Client: The site on this target, a UspA domain-containing protein from a sea anemone, has a tryptophan at one edge. What lies beside it?

Consultant: A helix mixing greasy and charged side chains, then a strand. All the structures and effects I describe are computer predictions, unconfirmed by experiment.

Client: Here is the target: MSAGEKRRVVIPVDGSQHSERAFNWYRQHVHEPGDEVLIIHTQEQPTIPSSPYAYGGTVLPDEWNKAVDECIVNAKKLIEEYNKKCKEQGMTCRLFKGSGQPGETICQLAKDLSAKHVVMGSRGCGTIRRTLLGSVSDYCVHHSSVPVTVIPPTKKRQEK

And the starting minibinder: HHHHHQRLLLIFQPYLRRRGVEEVLELKELLPDLVKVRVRDKSGRELIFVFENEDGEWRLFAEVDPDGMFKFAENIRRQ

Predicted structure:
Amino acid sequence: MSAGEKRRVVIPVDGSQHSERAFNWYRQHVHEPGDEVLIIHTQEQPTIPSSPYAYGGTVLPDEWNKAVDECIVNAKKLIEEYNKKCKEQGMTCRLFKGSGQPGETICQLAKDLSAKHVVMGSRGCGTIRRTLLGSVSDYCVHHSSVPVTVIPPTKKRQEK
Amino acid sequence: HHHHHQRLLLIFQPYLRRRGVEEVLELKELLPDLVKVRVRDKSGRELIFVFENEDGEWRLFAEVDPDGMFKFAENIRRQ
Repeated sequence: MSAGEKRRVVIPVDGSQHSERAFNWYRQHVHEPGDEVLIIHTQEQPTIPSSPYAYGGTVLPDEWNKAVDECIVNAKKLIEEYNKKCKEQGMTCRLFKGSGQPGETICQLAKDLSAKHVVMGSRGCGTIRRTLLGSVSDYCVHHSSVPVTVIPPTKKRQEK
Repeated sequence: HHHHHQRLLLIFQPYLRRRGVEEVLELKELLPDLVKVRVRDKSGRELIFVFENEDGEWRLFAEVDPDGMFKFAENIRRQ
């Protein structure tokens, strides 16, 4: 029934320009009144080792702690940012934090909430070079039970 | 103020106790509504728990286990 009865679309975000482009592309080209946008923050592990003591020395634990702090703060701020973006643009949204393997959590969320579509960037924060697909988008393309739109990186220099 | 950190520790204590925490090593306010607590459990492992305040209530936001596995707690927020 109502205008709120709902096609659901999953949009993974990670703070990169790639995920922002995907959100904006969905907003500009796909969004319909009544859509419920499922924003899921996904975080790959930090680029430091899984153990703060794997390399020895006291400097690595401090760098590990700093990287962890930055991940935490960035996740919190990013979720608040997308909440605000959706509100300002009149979009109904729900915001989720993904844990574990990002691709698995994205696909599981889409299934659990009967989403019809996943719209995502080709790359994330950890993918700043020319690669075919980042690990998260590659996983989603192979494992999603619903259509996945992957927004390509821009080729224009001004975005660098 | 030191009173604020002690008050936060009292709020987090039930959760930390359920997780087997023996000692709080550090409490750090990353943002006014986001607090990291580094702890040691009864087996000697160091763990990190991160709590957030949403609408006046504190809840788990994320944790890091001793293998360095970084997890965010699942949450649903609505507008």

Consultant: The binder's strands face the target's helix, from that tryptophan, W64, past I72 to K76, and its tail follows the target's strand around L95. Every mutation is in the binder, and each variant is compared with the parent, the best design so far.

Client: Take E46Q, E52K and R77Y. E46 has no regular partner, E52 pairs with target K76 and K97, and R77 meets target L95. Tell me whether predicted affinity rises or falls.

Consultant: Neither; it is about unchanged. K52 finds a salt bridge with target E80, perhaps offsetting those lost, while Q46 and Y77 make no lasting contact.

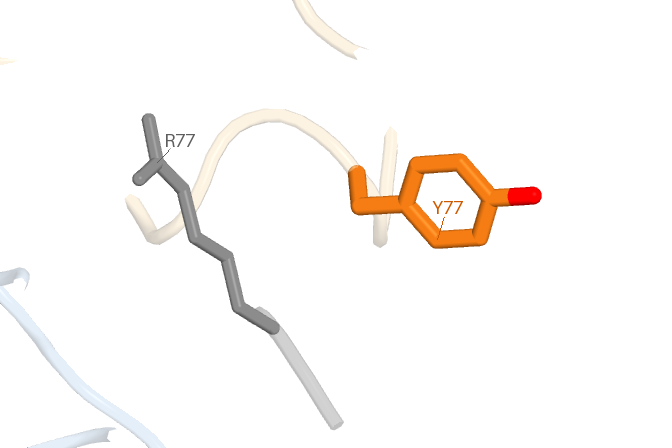
R77Y, with the old binder overlaid on the new pose, the old side chain gray and the new orange; target residues, blue in these close-ups, are too distant to appear. The close-ups each come from a single predicted structure, whose polar contacts are dashed; the text follows the consensus of the predictions, so the two can differ.

Client: K71 grazes target S99, and I76 rests on target R94 and F96. Does the binder bind better in the model with K71F and I76V?

Consultant: No, about the same. F71 still just grazes, and the shorter V76 keeps only F96, suggesting the R94 contact is dispensable.

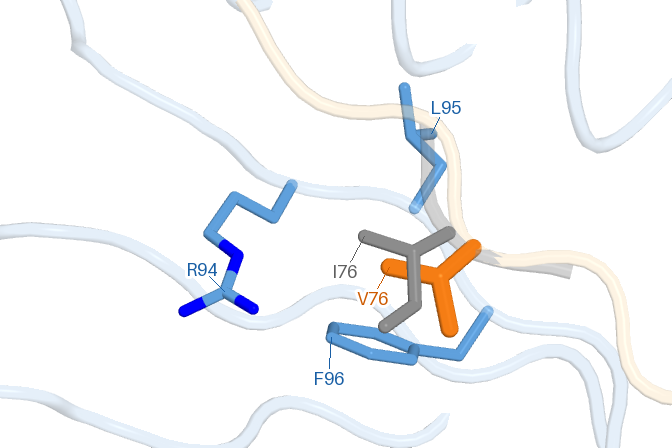
I76V beside target R94, L95 and F96.

Client: R7 is off the interface, and M69 touches target Q45. Is the R7L, M69F variant predicted to be a poorer binder than the parent?

Consultant: No, an equivalent one. Neither new residue engages the target, so the methionine's contact probably adds little.

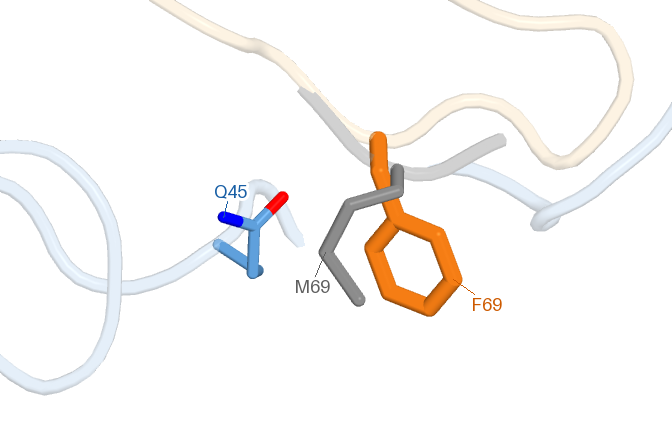
M69F near target Q45.

Client: Now E46Q, E52N and F61K. E46 is free, E52 has its two salt bridges, and F61 lies against target I72, A75, K76 and K97. Weaker or stronger, as computed?

Consultant: Weaker. Q46 reaches target Y53 and N52 hydrogen bonds to K76, but K61 finds no partner. A lysine seems ill suited to replace a ring between two target lysines, though the lost salt bridges may also count.

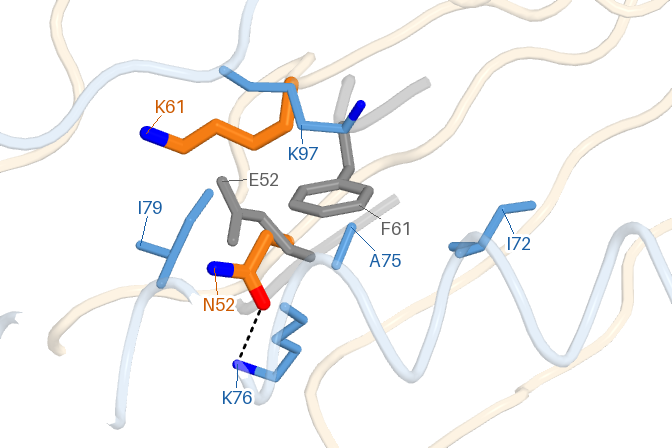
F61K and E52N with target I72, A75, K76, I79 and K97.

Client: I76 covers target R94 and F96; R77 holds target L95 but sits near the like-charged target K76. With I76P and R77Y, does the variant gain or lose predicted affinity?

Consultant: It gains, and becomes the parent. P76 lets go, while Y77 nestles against target I79 and L95 and hydrogen bonds to K97. Binder E54 also pairs with target K76. Tyrosine made no such contacts earlier, so its fit probably depends on accompanying changes, perhaps the proline reshaping the tail.

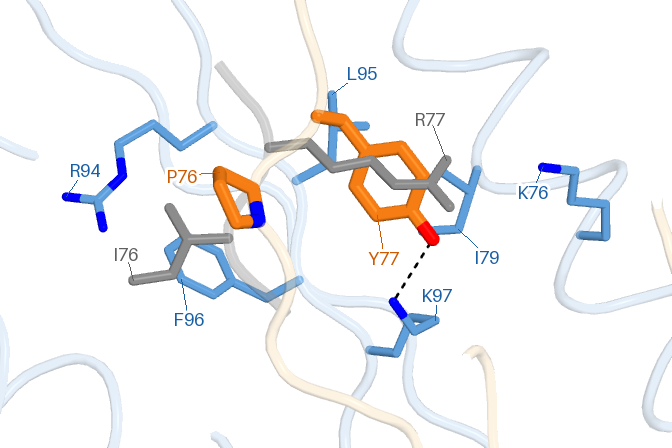
R77Y and I76P with target K76, I79, L95, F96 and K97.

Client: E54 has that salt bridge, F70 touches target Q45, V68, C71 and I72, and P76 is unengaged. Is modelled binding better with E54F, F70L and P76N?

Consultant: Yes, better, and all three carry forward. L70 keeps target C71, I72 and a backbone hydrogen bond to Q45. F54 has no partner, binder D33 pairs with target K76, and N76 skims the target's strand. These contacts don't clearly explain the gain.

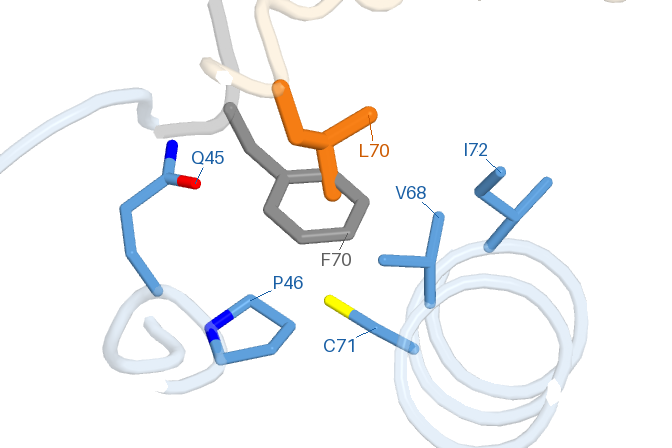
F70L among target Q45, P46, V68, C71 and I72.

Client: L31 leans on target V73 and K77, and V50 on target I72. Do L31I and V50L make a poorer binder in the prediction?

Consultant: Yes, poorer. I31 keeps only V73. L50 still reaches I72, but binder L30 loses it. Both swaps stay hydrophobic, so shape likely matters along this helix.

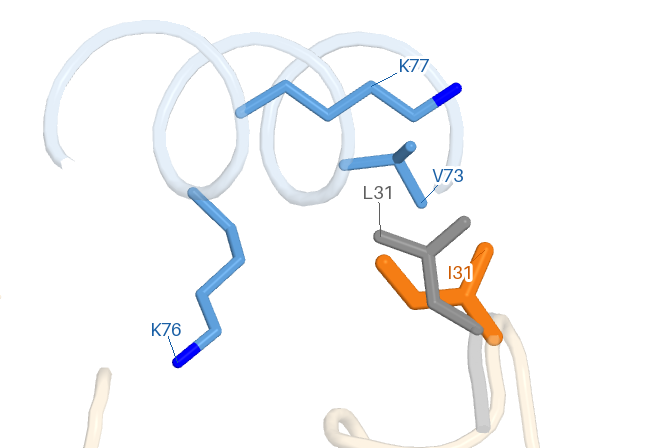
L31I with target V73, K76 and K77.

Client: G44 brushes target G56, and F61 spans target I72, A75, K76 and K97. Is the computed binding weaker or stronger with G44A and F61R?

Consultant: Weaker. Neither replacement holds the target, and binder A73 and Y77 lose hydrogen bonds to target K97. Positive charge again seems a poor substitute for the ring, although G44A could contribute.

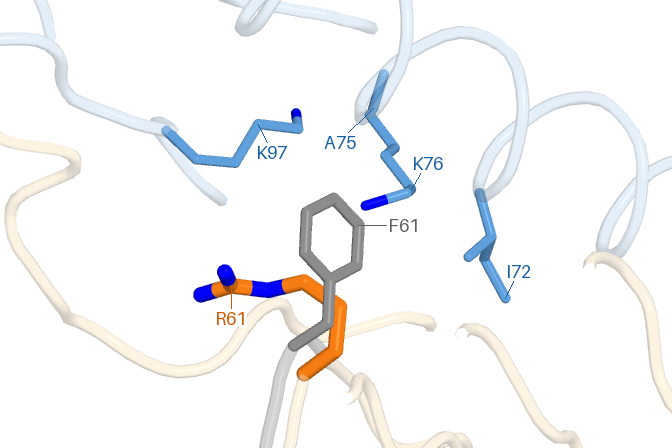
F61R with target I72, A75, K76 and K97.

Client: E46 has no partner, and G68 lightly touches target I48 and W64. Tell me which way E46T and G68R move predicted affinity.

Consultant: Down. Neither new side chain settles on the target. The contacts don't explain it, though glycine may allow a backbone shape that other residues resist.

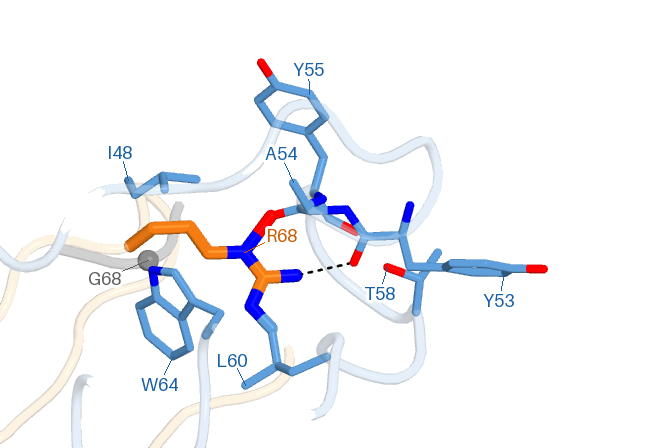
G68R near target I48, Y53, Y55, L60 and W64.

Client: V64 rests on target W64. F72 meets target H41, A75 and K97, with a backbone hydrogen bond to S99. Should we expect better binding with V64L and F72E?

Consultant: No, the prediction is far worse. Both positions lose their contacts and the binder shifts. Glutamate probably cannot fill the space the ring occupied, but V64L may share the blame.

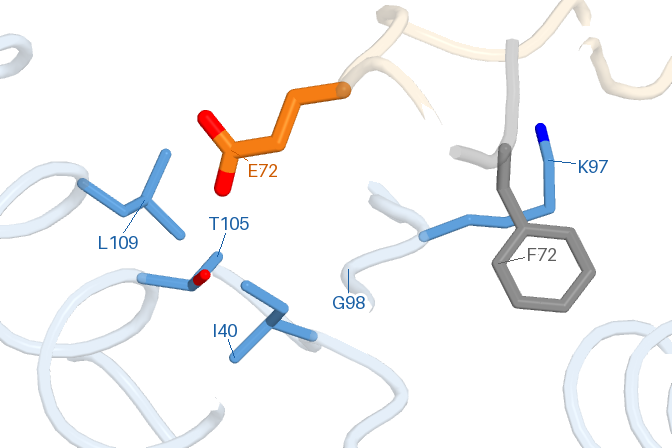
F72E, with the old binder overlaid on the new pose, near target I40, K97, G98, T105 and L109.

Client: G68 skirts target W64, L70 touches target Q45, C71 and I72, and A73 hydrogen bonds to target K97 through backbone. Is G68A, L70F, A73V a poorer binder in the model?

Consultant: Yes, far poorer. A68 brushes target Q45 and V73 keeps the K97 bond. F70 adds target P46 and V68 but drops the Q45 bond, and binder L31 leaves the helix. Extra bulk may unseat the binder's sheet.

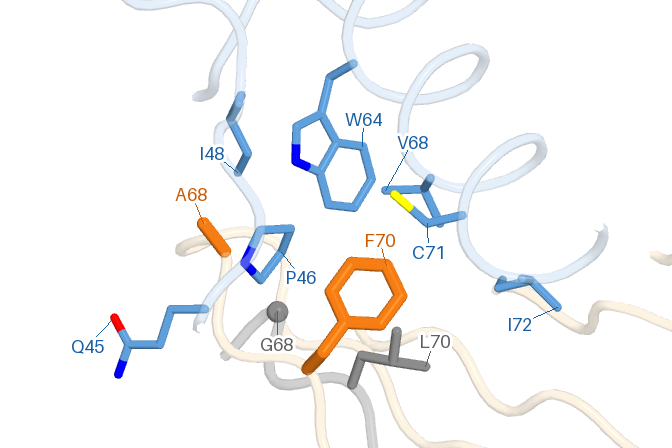
L70F and G68A with target Q45, P46, W64, V68, C71 and I72.

Client: What about L70F, at that same spot, with Y77R? Y77 engages target I79, L95 and K97. Weaker or stronger, by prediction?

Consultant: Weaker. F70 adds target V68 but lacks the Q45 hydrogen bond. R77 keeps only L95 and brings positive charge near target K76. Both undo carried mutations, so the cost could come from either.

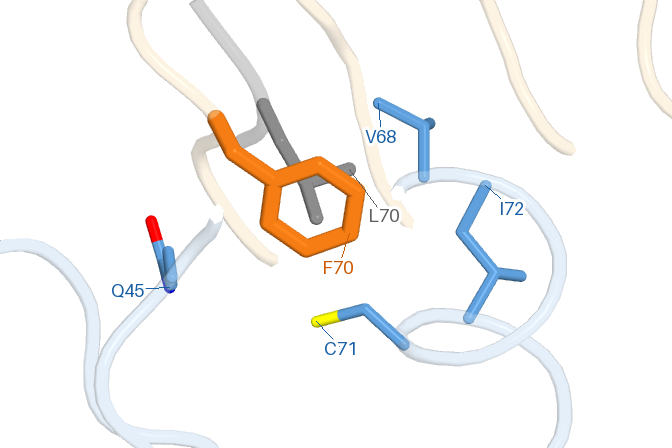
L70F with target Q45, V68, C71 and I72.

Client: L30 covers target D69, I72 and V73, I48 grazes target N65, and F61 sits by the target lysines. Do L30W, I48L and F61K gain or lose computed affinity?

Consultant: They lose it, and the binder docks differently. W30 contacts target V68, D69 and I72, and L48 reaches W64, but K61 only skims S99. Those new contacts apparently cannot make up for losing the ring at 61.

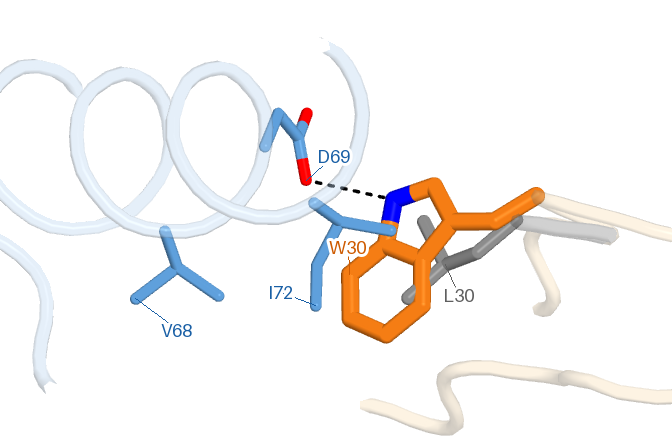
L30W, with the old binder overlaid on the new pose, beside target V68, D69 and I72.

Client: L70 sits on target C71 and I72, and F72 on target H41, A75 and K97. Is binding predicted to improve with L70F and F72E?

Consultant: No, it is far worse. The binder shifts, F70 moves to target Q45 and G100, and E72 retains only the backbone bond to S99. Both F72E variants fall steeply, which points to the ring as an anchor, though neither isolates it.

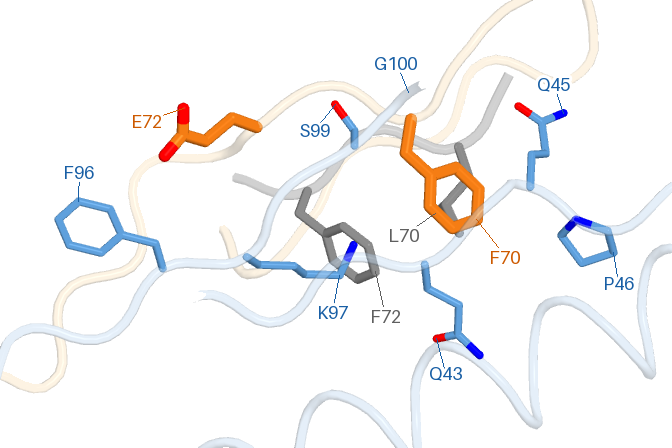
L70F and F72E with target Q43, Q45, K97, S99 and G100.

Client: D33 pairs with target K76, despite nearby E80, and K36 with target D69. Would D33H and K36E give a poorer modelled binder?

Consultant: Yes, poorer. H33 disengages, and E36 faces D69 with the same charge. Two broken salt bridges and a new repulsion are a plausible cause.

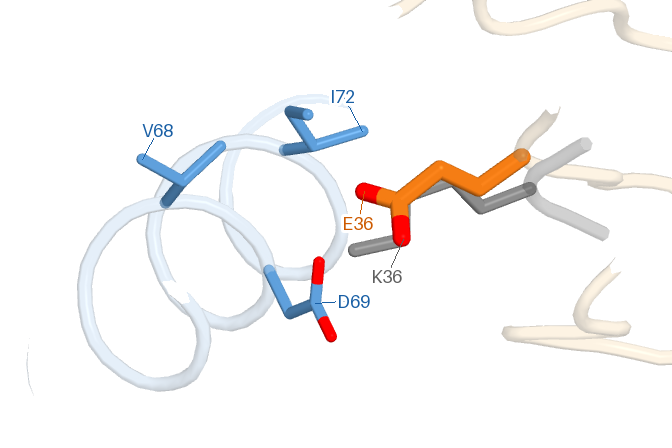
K36E with target V68, D69 and I72.

Client: A73 has its backbone bond to target K97, and Q79 touches target T92 and C93. Weaker or stronger in the model with A73S and Q79N?

Consultant: Stronger, making this the parent. S73 hydrogen bonds to K97. N79 keeps both neighbours, adds target K87, and hydrogen bonds to the backbone of M91 and C93. The shorter amide may fasten the tail more snugly, and the serine may help too.

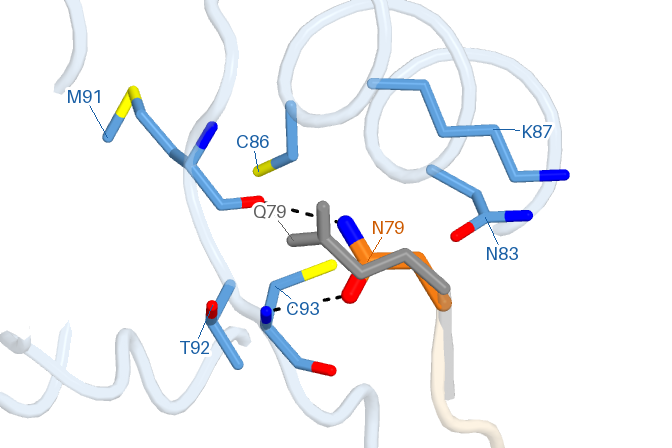
Q79N with target N83, C86, K87, M91, T92 and C93.

Client: N75 makes a backbone hydrogen bond to target K97, and Y77 holds target I79, L95 and K97. Tell me whether N75S with Y77F gains or loses predicted affinity.

Consultant: It loses affinity. S75 still bonds to K97, but F77 comes away and the neighbouring tail contacts loosen. The tyrosine hydroxyl may help seat the ring in this tail, though N75S clouds that reading.

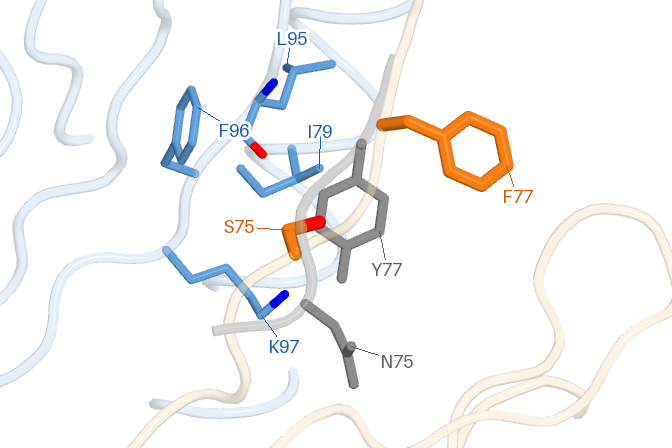
Y77F and N75S with target I79, L95, F96 and K97.

Client: L34 lies on target I72, V73 and K76, and E52 pairs with that lysine. Does the model favor L34F and E52Y?

Consultant: No, predicted binding is far worse. F34 loses V73, and Y52 hardly reaches K76. Since E52K was tolerated in an earlier combination, I suspect crowding by two rings more than the lost charge alone.

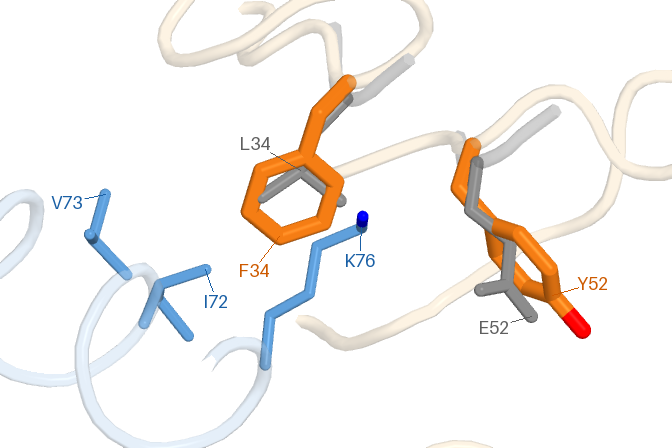
L34F and E52Y with target I72, V73 and K76.

Client: Which design comes out best overall?

Consultant: The one carrying E54F, F70L, A73S, I76N, R77Y and Q79N. It is predicted to bind far better than the start, with a confidently modelled interface: HHHHHQRLLLIFQPYLRRRGVEEVLELKELLPDLVKVRVRDKSGRELIFVFENFDGEWRLFAEVDPDGMLKFSENNYRN

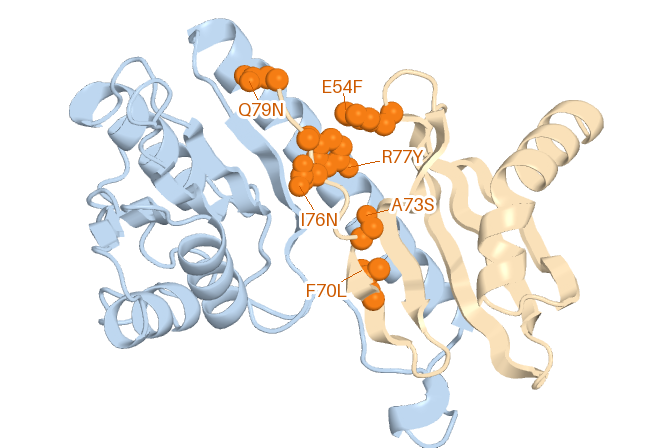
The final complex, with the target pale blue, the binder pale orange and side chains that differ from the start as orange spheres.

Client: So what does this target want from a binder?

Consultant: The predictions favor a fitted hydrophobic surface around target I72, V73 and A75: binder leucines at 30, 31, 34 and 70, valine at 50, and phenylalanines at 61 and 72, with binder V64 against target W64. Around it they favor complementary charges, binder K28 and K36 facing target D69, and binder D33 and E52 facing target K76. Along the target's strand, they favor binder Y77 against L95 and K97, and small polar residues, binder S73 and N79, for hydrogen bonds.

They disfavor charge at binder 61 or 72, an acid facing target D69, bulkier residues at binder 34 or 70, and replacing binder G68. Since the mutations all came in groups, each preference remains an inference.